Variants of an antibody Fv against a bacterial nucleotidyl transferase domain protein

The target was a bacterial polymerase nucleotidyl transferase domain-containing protein.

Target sequence: MQPLFGLRTEELDIIRGILETAGPELERVAVFGSRAQGNYRPNSDLDLVLYGPLDEKSADRLWTLFQESPLPFSVDVKRYSAIVYLPLRQHIDQVAKPLFVHSAEGWVAEHDPDAAGAYHD

Starting Fv, numbered sequentially along each chain: VH: QITLKESGPTLVKPTQTLTLTCTFSGFSLDLQDVNVSWIRQPPGKALEWLASILLLDIRFNNPSLKSRLTVTKDTSKNQVVLTMTNMDPVDTATYYCARGTEEDDYSVYDYVWGQGTLVTVSS VL: DIQMTQSPSSLSTSVGDRVTITCRASQGISNNLAWYQQKPGKAPKLLIYAASNLQSGVASRFSGSGSGTDFTFTISSLQPEDVATYFCQQKYTGPSTFGQGTKLEIK

The predicted pose of the binder on its target:
């Protein structure tokens, strides 16, 4: 299995643990920036876009938890619903790739295309 | 208080490249992915948006000028630089830089404007 | 590109009068509309953002309303210092575009 956006399994576990502190208003999380486009280095920032009706305070709390985490890179978060400038939103839509999706089983990381969003194993 | 100031040549000959610098004061580099726009106003005419550089160096250029415009940030100097190639007399205008606030990086409204600098392109 | 059409292009009225300026977008822009005041030789000053929100430090006699394609800017009681040109701007899509301006004068 290839590394997801250059993230190690322990790093994905840290990210998932932080996302689990969020309420049900956080519905899914995607990566954008260099890690989504494949032009990243191991210490490149992780740029996340947050989907769902979560408020600014909730996003700020997640940002704080990421800054306090043992991740070896900076994590930035942006709320998709707060991006009103359409060219910026379109850019995000074109480059962002799913990282975690909330499902009946909890937060599920993206796997190969056959596994994403569908029942399998 | 956050202030912006445009600097660069006030007279440019046709075909030359214009370089303008927007210098910021009153905020720390540690805190900011600041959205910055360049806007111009030809004498007696409407404002025209030229380009913006947003968080993570995401760039948008006015399509009518796209190949002529480059915008870069130099965070070590608190500067944003506009380069515009192949200047023509129709490009004579007052050039402004403007920014949003850090709380409002999702909206691209231009909250703080520089004083502007008149650039005359004359043969 | 979204065209922004302001009306009227100029207006002359008296101190204390209500002033109304309209801006029409060539297609829907939701509430992504700003109003600016520009005095001669000065940079524009943001007055209203997101169609109806008053910018901090701006006098309460200024207001905005509308959504979609039709927007209105109002000065409830004109003051001498309000002599300026007023512009709308959309920052919803494409190249951001401005209205041609409304020059406001006092009789």
């Amino acid at each position: 299995m290839q590394p997801l956006f250059g993230l190690r399994t322990e790093e994905l576990d840290i990210i998932r643990g932080i996302l689990e502190t969020a309420g049900p208003e956080l519905e899914r999380v995607a990566v954008f920036g260099s890690r989504a486009q494949g032009n990243y280095r191991p210490n490149s920032d992780l740029d996340l876009v947050l989907y769902g009706p979560l408020d600014e305070k909730s996003a700020d709390r997640l940002w704080t938890l990421f800054q306090e985490s043992p991740l070896p890179f900076s994590v930035d978060v942006k709320r998709y619903s707060a991006i009103v400038y359409l060219p910026l939103r379109q850019h995000i839509d074109q480059v962002a790739k799913p990282l975690f999706v909330h499902s009946a089983e909890g937060w599920v990381a993206e796997h190969d295309p056959d596994a994403a969003g569908a029942y399998h194993d | 208080q956050i202030t912006l100031k445009e600097s660069g040549p006030t007279l440019v000959k046709p075909t030359q490249t214009l370089t303008l610098t927007c210098t910021f004061s009153g905020f720390s580099l540690d805190l900011q992915d600041v959205n910055v726009s360049w806007i111009r106003q030809p004498p007696g005419k409407a404002l025209e948006w030229l380009a913006s550089i947003l968080l993570l160096d995401i760039r948008f250029n006015n399509p009518s000028l796209k190949s002529r415009l480059t915008v870069t940030k130099d965070t070590s100097k608190n500067q944003v630089v506009l380069t515009m190639t192949n200047m023509d007399p129709v490009d004579t205008a007052t050039y402004y830089c403007a920014r949003g606030t850090e709380e409002d990086d999702y909206s691209v409204y231009d909250y703080v404007w520089g004083q502007g600098t008149l650039v005359t392109v004359s043969s | 590109d979204i065209q922004m059409t302001q009306s009227p292009s100029s207006l002359s009225t008296s101190v204390g009068d209500r002033v109304t300026i309209t801006c029409r977008a060539s297609q829907g822009i939701s509430n992504n509309l700003a109003w600016y005041q520009q005095k001669p030789g000065k940079a524009p000053k943001l007055l209203i953002y997101a169609a109806s929100n008053l910018q901090s430090g701006v006098a309460s006699r200024f207001s905005g309303s509308g959504s979609g394609t039709d927007f209105t800017f109002t000065i409830s009681s004109l003051q001498p210092e309000d002599v300026a040109t007023y512009f709308c701007q959309q920052k919803y899509t494409g190249p951001s575009t401005f209205g041609q301006g409304t020059k406001l004068e006092i009789k």

All structures and outcomes below were computed, and none was confirmed by experiment.

In the first step, with light-chain Y92S in place, the target was predicted to be engaged less well than by the starting design. Tyr92, in CDR-L3, had rested against target Leu86 and shared a backbone-to-backbone hydrogen bond with it. The serine variant could not be placed reliably on the target, so the loss of side-chain packing was only a likely explanation. Tyrosine was retained.

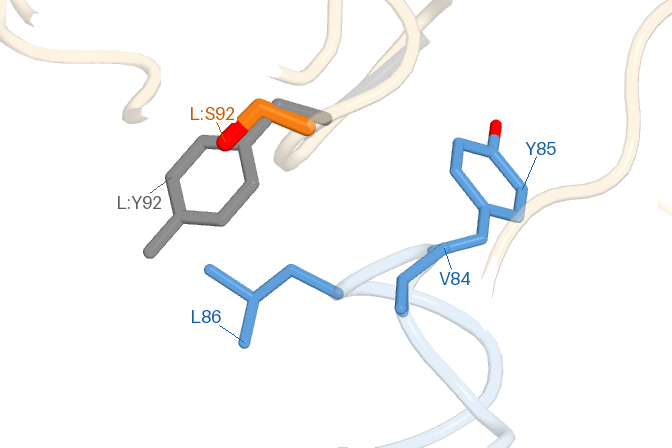
Light-chain Y92S laid onto the earlier design's pose, with the old side chain in gray, the new one in orange, and target Val84, Tyr85 and Leu86 in blue. The close-ups each come from a single predicted structure, whose polar contacts are dashed; the description keeps to bonds found in a majority of the models.

The predicted affinity conferred by heavy-chain F60L trailed that of the starting design. Phe60, in CDR-H2, had lain against target Tyr85, Pro87 and Leu88. The modelled leucine complex was too uncertain to interpret, but a smaller aliphatic group plausibly covered this nonpolar patch less fully than a flat ring. The change was dropped.

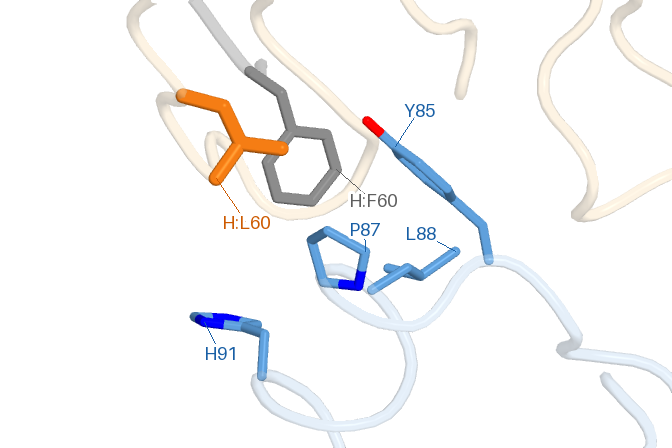
Heavy-chain F60L with target Tyr85, Pro87, Leu88 and His91.

When heavy-chain L55W was put into the binder, predicted affinity rose sharply. Leu55, in CDR-H2, had packed only against target Lys78, whereas tryptophan kept that contact and also reached Phe32 and Leu88. The broad indole ring probably bridged the lysine's hydrocarbon stem and these hydrophobic residues, burying surface that leucine had left open. This variant became the best design so far.

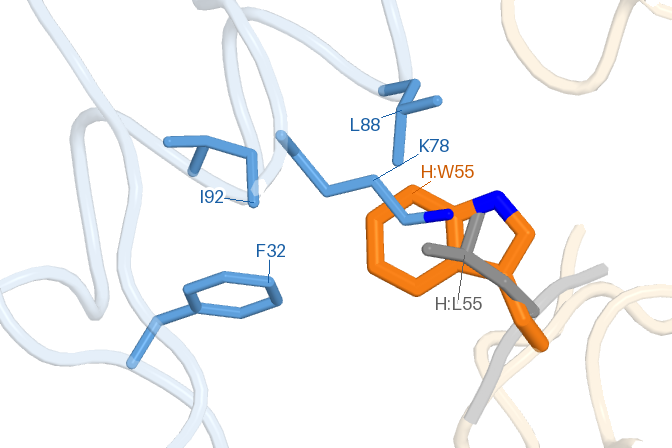
Heavy-chain L55W with target Phe32, Lys78, Leu88 and Ile92.

With light-chain N32W added, modelled binding was weaker than in the best design so far. Asn32, in CDR-L1, had only grazed target Val84, and tryptophan packed against it. The added contact did not explain the decline, although a bulky ring may have been hard to accommodate at this edge of the interface. Asparagine stayed.

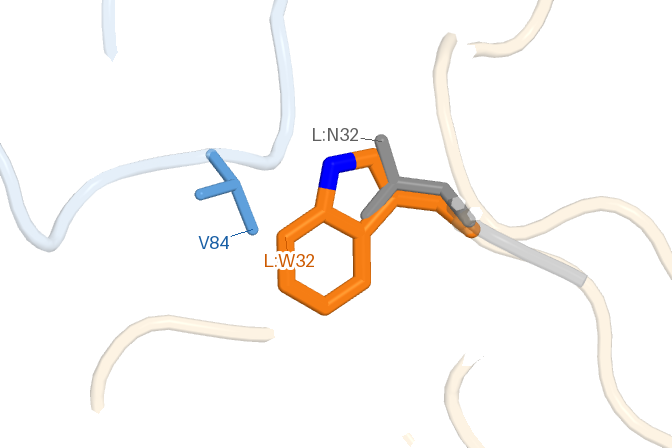
Light-chain N32W beside target Val84.

The computed affinity conferred by heavy-chain Y106L exceeded that of the best design so far. Tyr106, in CDR-H3, had contacted target Lys78, Ala82 and Ile83 and formed a hydrogen bond to the backbone of Arg79. Leucine gave up the bond but kept the packing. A hydrogen bond must repay the cost of stripping water from its partners, and this one may have been worth less than a compact nonpolar fit. The change was carried forward.

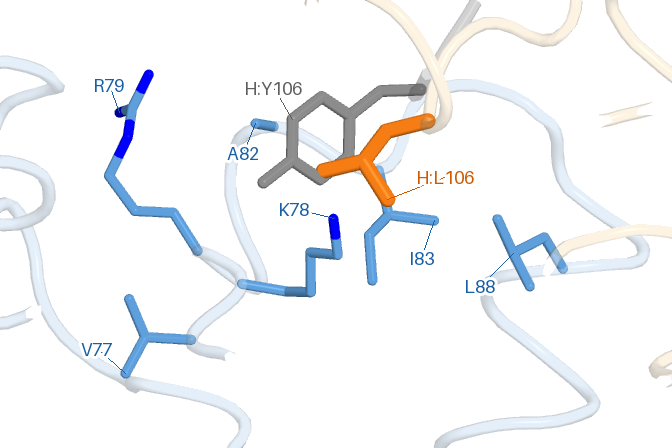
Heavy-chain Y106L with target Lys78, Arg79, Ala82 and Ile83.

When heavy-chain I58V was introduced, predicted affinity fell. Ile58, in CDR-H2, had packed against target His91, and valine touched Phe32 and Leu88 as well. Elsewhere in the heavy chain, Leu54 gained target Tyr85, Trp55 traded target Leu88 for Val49, Leu106 lost target Lys78 and Ile83, and Asp33 approached the like-charged target Asp76. The shorter side chain apparently let the interface settle differently, at the expense of useful packing, and isoleucine was kept.

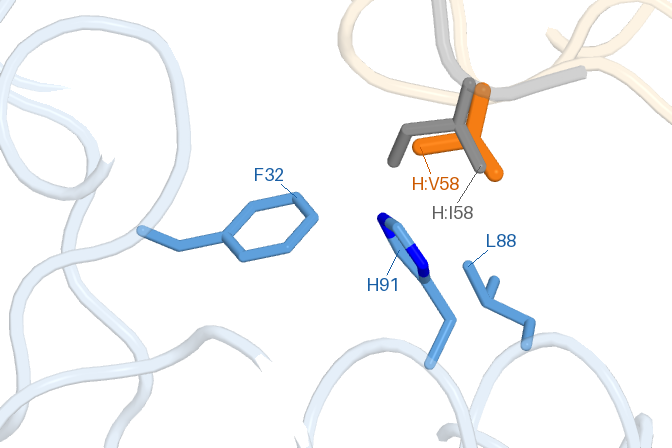
Heavy-chain I58V with target Phe32, Leu88 and His91.

With light-chain G94S in place, the target was predicted to be engaged better than by the best design so far. Both residues only brushed target Tyr85 and Pro87, and light-chain Thr93 lost its contact with target Leu86, so the contacts did not account for the gain. Serine allows fewer backbone conformations than glycine and may have steadied CDR-L3. It was adopted.

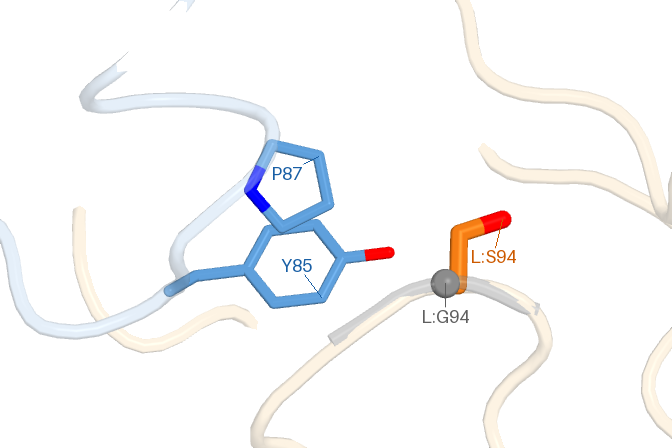
Light-chain G94S near target Tyr85 and Pro87.

The next step, light-chain S94K, gave a predicted affinity below that of the best design so far. Lysine reached far enough to pack against target Pro87, which serine had scarcely met. Confining a long, charged side chain beside a nonpolar ring, with no acidic partner in evidence, probably cost more than the contact returned. Serine remained.

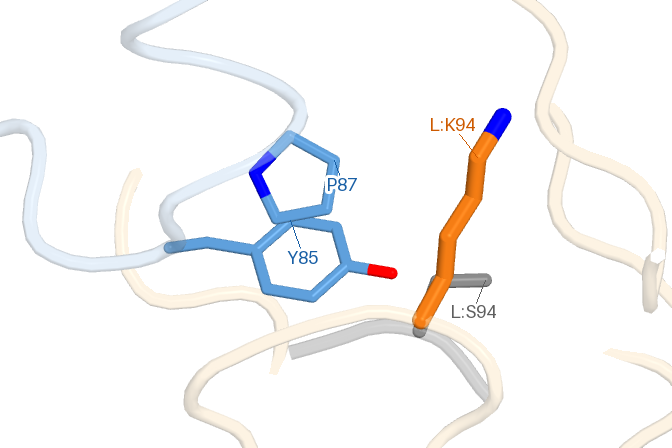
Light-chain S94K near target Tyr85 and Pro87.

When light-chain Y92L was put into the binder, computed affinity held about level. Like tyrosine, leucine lay against target Leu86 and made the backbone hydrogen bond to it. This suggested that neither the aromatic ring nor its hydroxyl was essential, provided enough nonpolar surface faced Leu86. With no clear gain, the design kept tyrosine.

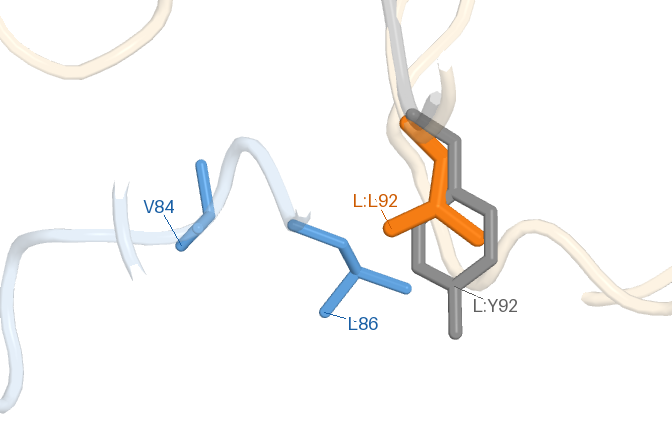
Light-chain Y92L with target Val84 and Leu86.

With heavy-chain L106Y restoring the original residue, modelled binding was weaker than in the best design so far. Tyrosine kept leucine's contacts with target Lys78, Ala82 and Ile83, packed against Arg79 and regained the hydrogen bond to its backbone. Heavy-chain Ile58 also picked up target Leu88. More contacts thus did not mean a better design, and the comparison, now made in both directions, supported keeping leucine.

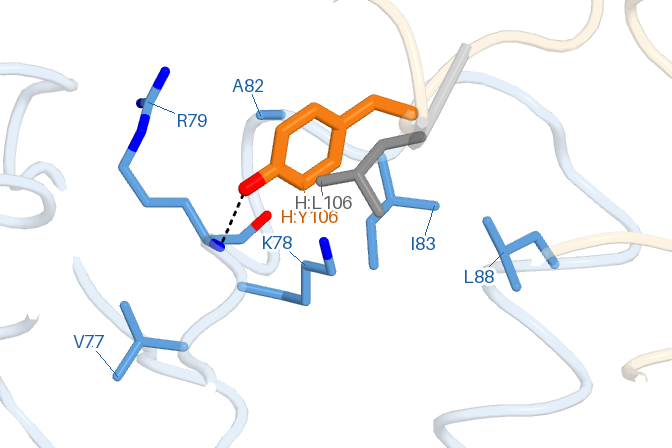
Heavy-chain L106Y with target Lys78, Arg79, Ala82 and Ile83.

The predicted affinity conferred by heavy-chain L56F fell far short of that of the best design so far. Leu56, in CDR-H2, had sat against target Phe32 and Asp47, and phenylalanine extended to Asp76 as well. Heavy-chain Leu54 gained target Tyr85, while heavy-chain Asp33 drew near target Asp76, as it had with I58V. The larger ring may have crowded an acidic patch and shifted the binder toward charge repulsion. The change was discarded.

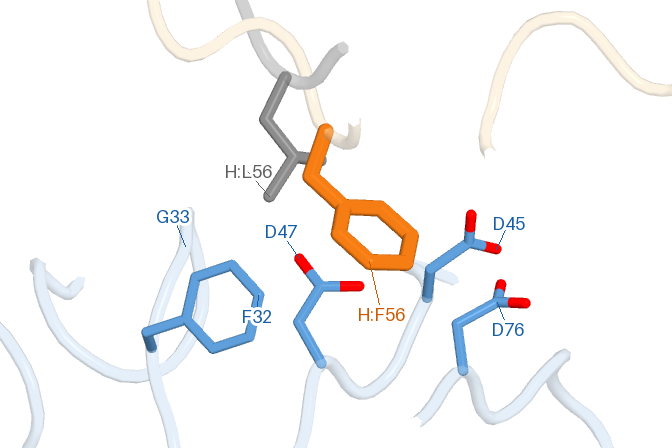
Heavy-chain L56F with target Phe32, Asp47 and Asp76.

When heavy-chain D105N was introduced, predicted affinity rose. Asp105, in CDR-H3, had formed a salt bridge with target Lys78, and asparagine replaced it with a hydrogen bond. A neutral amide is cheaper to remove from water than a carboxylate, which may have mattered where heavy-chain Trp55 and Leu106 also covered the lysine. This variant became the best design so far.

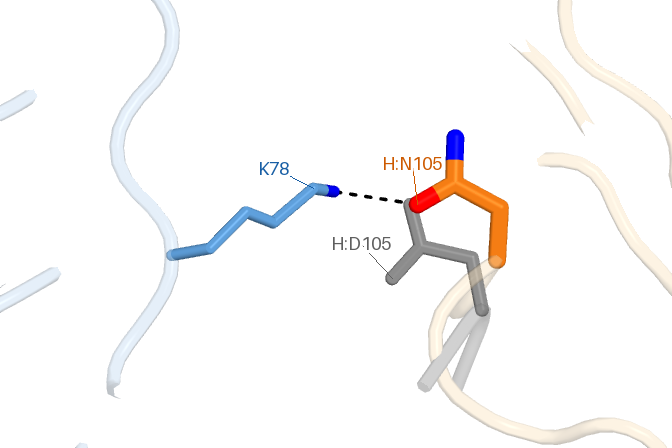
Heavy-chain D105N beside target Lys78.

With light-chain N32I in place, the target was expected to be held less tightly than by the best design so far. Isoleucine turned asparagine's glancing contact with target Val84 into packing, as tryptophan had. Since hydrophobic residues of quite different sizes had both lost ground, asparagine's polarity may have mattered to its own loop, though the contacts did not show how. The change was not kept.

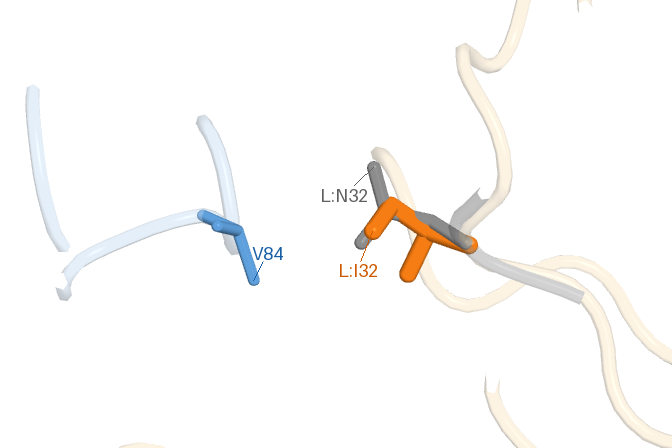
Light-chain N32I beside target Val84.

The computed affinity conferred by light-chain S94T roughly equalled that of the best design so far. Threonine packed against target Pro87, where serine had only skimmed Tyr85 and Pro87. Together with the glycine and lysine results, this pointed to a preference for a small polar side chain, with little reward for touching the proline. Serine was retained.

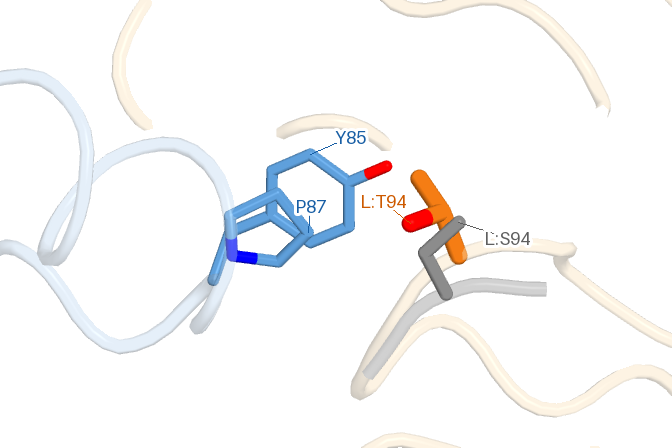
Light-chain S94T near target Tyr85 and Pro87.

When light-chain Y92S was tried again, now in the best design so far, predicted affinity fell steeply. This time the modelled complex could be interpreted: serine preserved the backbone hydrogen bond with target Leu86 but lost tyrosine's packing against it. The side chain therefore appeared to contribute much that the backbone bond alone could not, and tyrosine stayed.

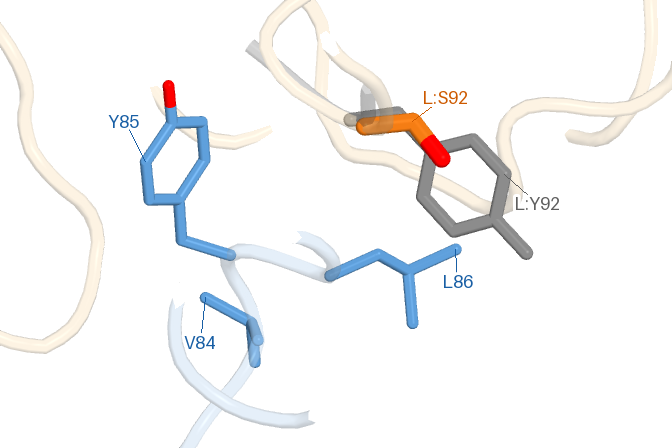
Light-chain Y92S with target Val84, Tyr85 and Leu86.

With light-chain Y92V in place, modelled binding was far weaker than in the best design so far. Valine kept both the hydrogen bond and the packing with target Leu86, and light-chain Asn32 now rested against target Val84, so no lost contact explained the result. Because leucine had been tolerated, valine's shorter reach or its branching next to the backbone was a plausible cause. The change was rejected.

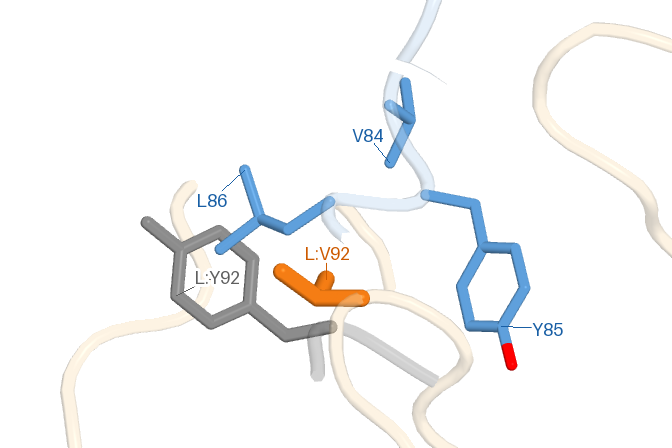
Light-chain Y92V with target Val84, Tyr85 and Leu86.

The best design overall carried heavy-chain L55W+D105N+Y106L and light-chain G94S. It was predicted to bind far better than the starting design, and its interface was modelled with confidence.

Final sequence: VH: QITLKESGPTLVKPTQTLTLTCTFSGFSLDLQDVNVSWIRQPPGKALEWLASILWLDIRFNNPSLKSRLTVTKDTSKNQVVLTMTNMDPVDTATYYCARGTEEDNLSVYDYVWGQGTLVTVSS VL: DIQMTQSPSSLSTSVGDRVTITCRASQGISNNLAWYQQKPGKAPKLLIYAASNLQSGVASRFSGSGSGTDFTFTISSLQPEDVATYFCQQKYTSPSTFGQGTKLEIK

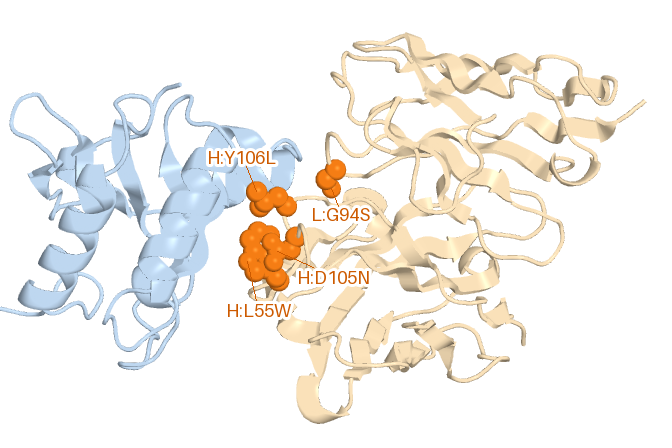
The whole final complex, with the target in pale blue, the binder in pale orange and the side chains that differ from the start as orange spheres.

The predictions favored a largely hydrophobic interface built around CDR-H2. In the heavy chain, a large aromatic residue at 55 spanned target Phe32, Lys78 and Leu88, and phenylalanine at 60 covered Tyr85, Pro87 and Leu88. Size mattered between them, with leucine preferred to phenylalanine at 56 and isoleucine to valine at 58. Around target Lys78, a neutral hydrogen-bonding residue suited heavy-chain position 105 and an aliphatic one suited 106. Heavy-chain Leu54 and Val108 added packing against target Leu88 and Tyr85, respectively, but were never varied.

In the light chain, the predictions favored tyrosine or leucine at 92 against target Leu86, serine or threonine at 94, and asparagine at 32. They disfavored short side chains at 92, glycine or lysine at 94, and hydrophobic replacements at 32. Heavy-chain changes that brought Asp33 toward target Asp76 also fared poorly, and across both chains an added contact was by itself no sign of stronger predicted binding.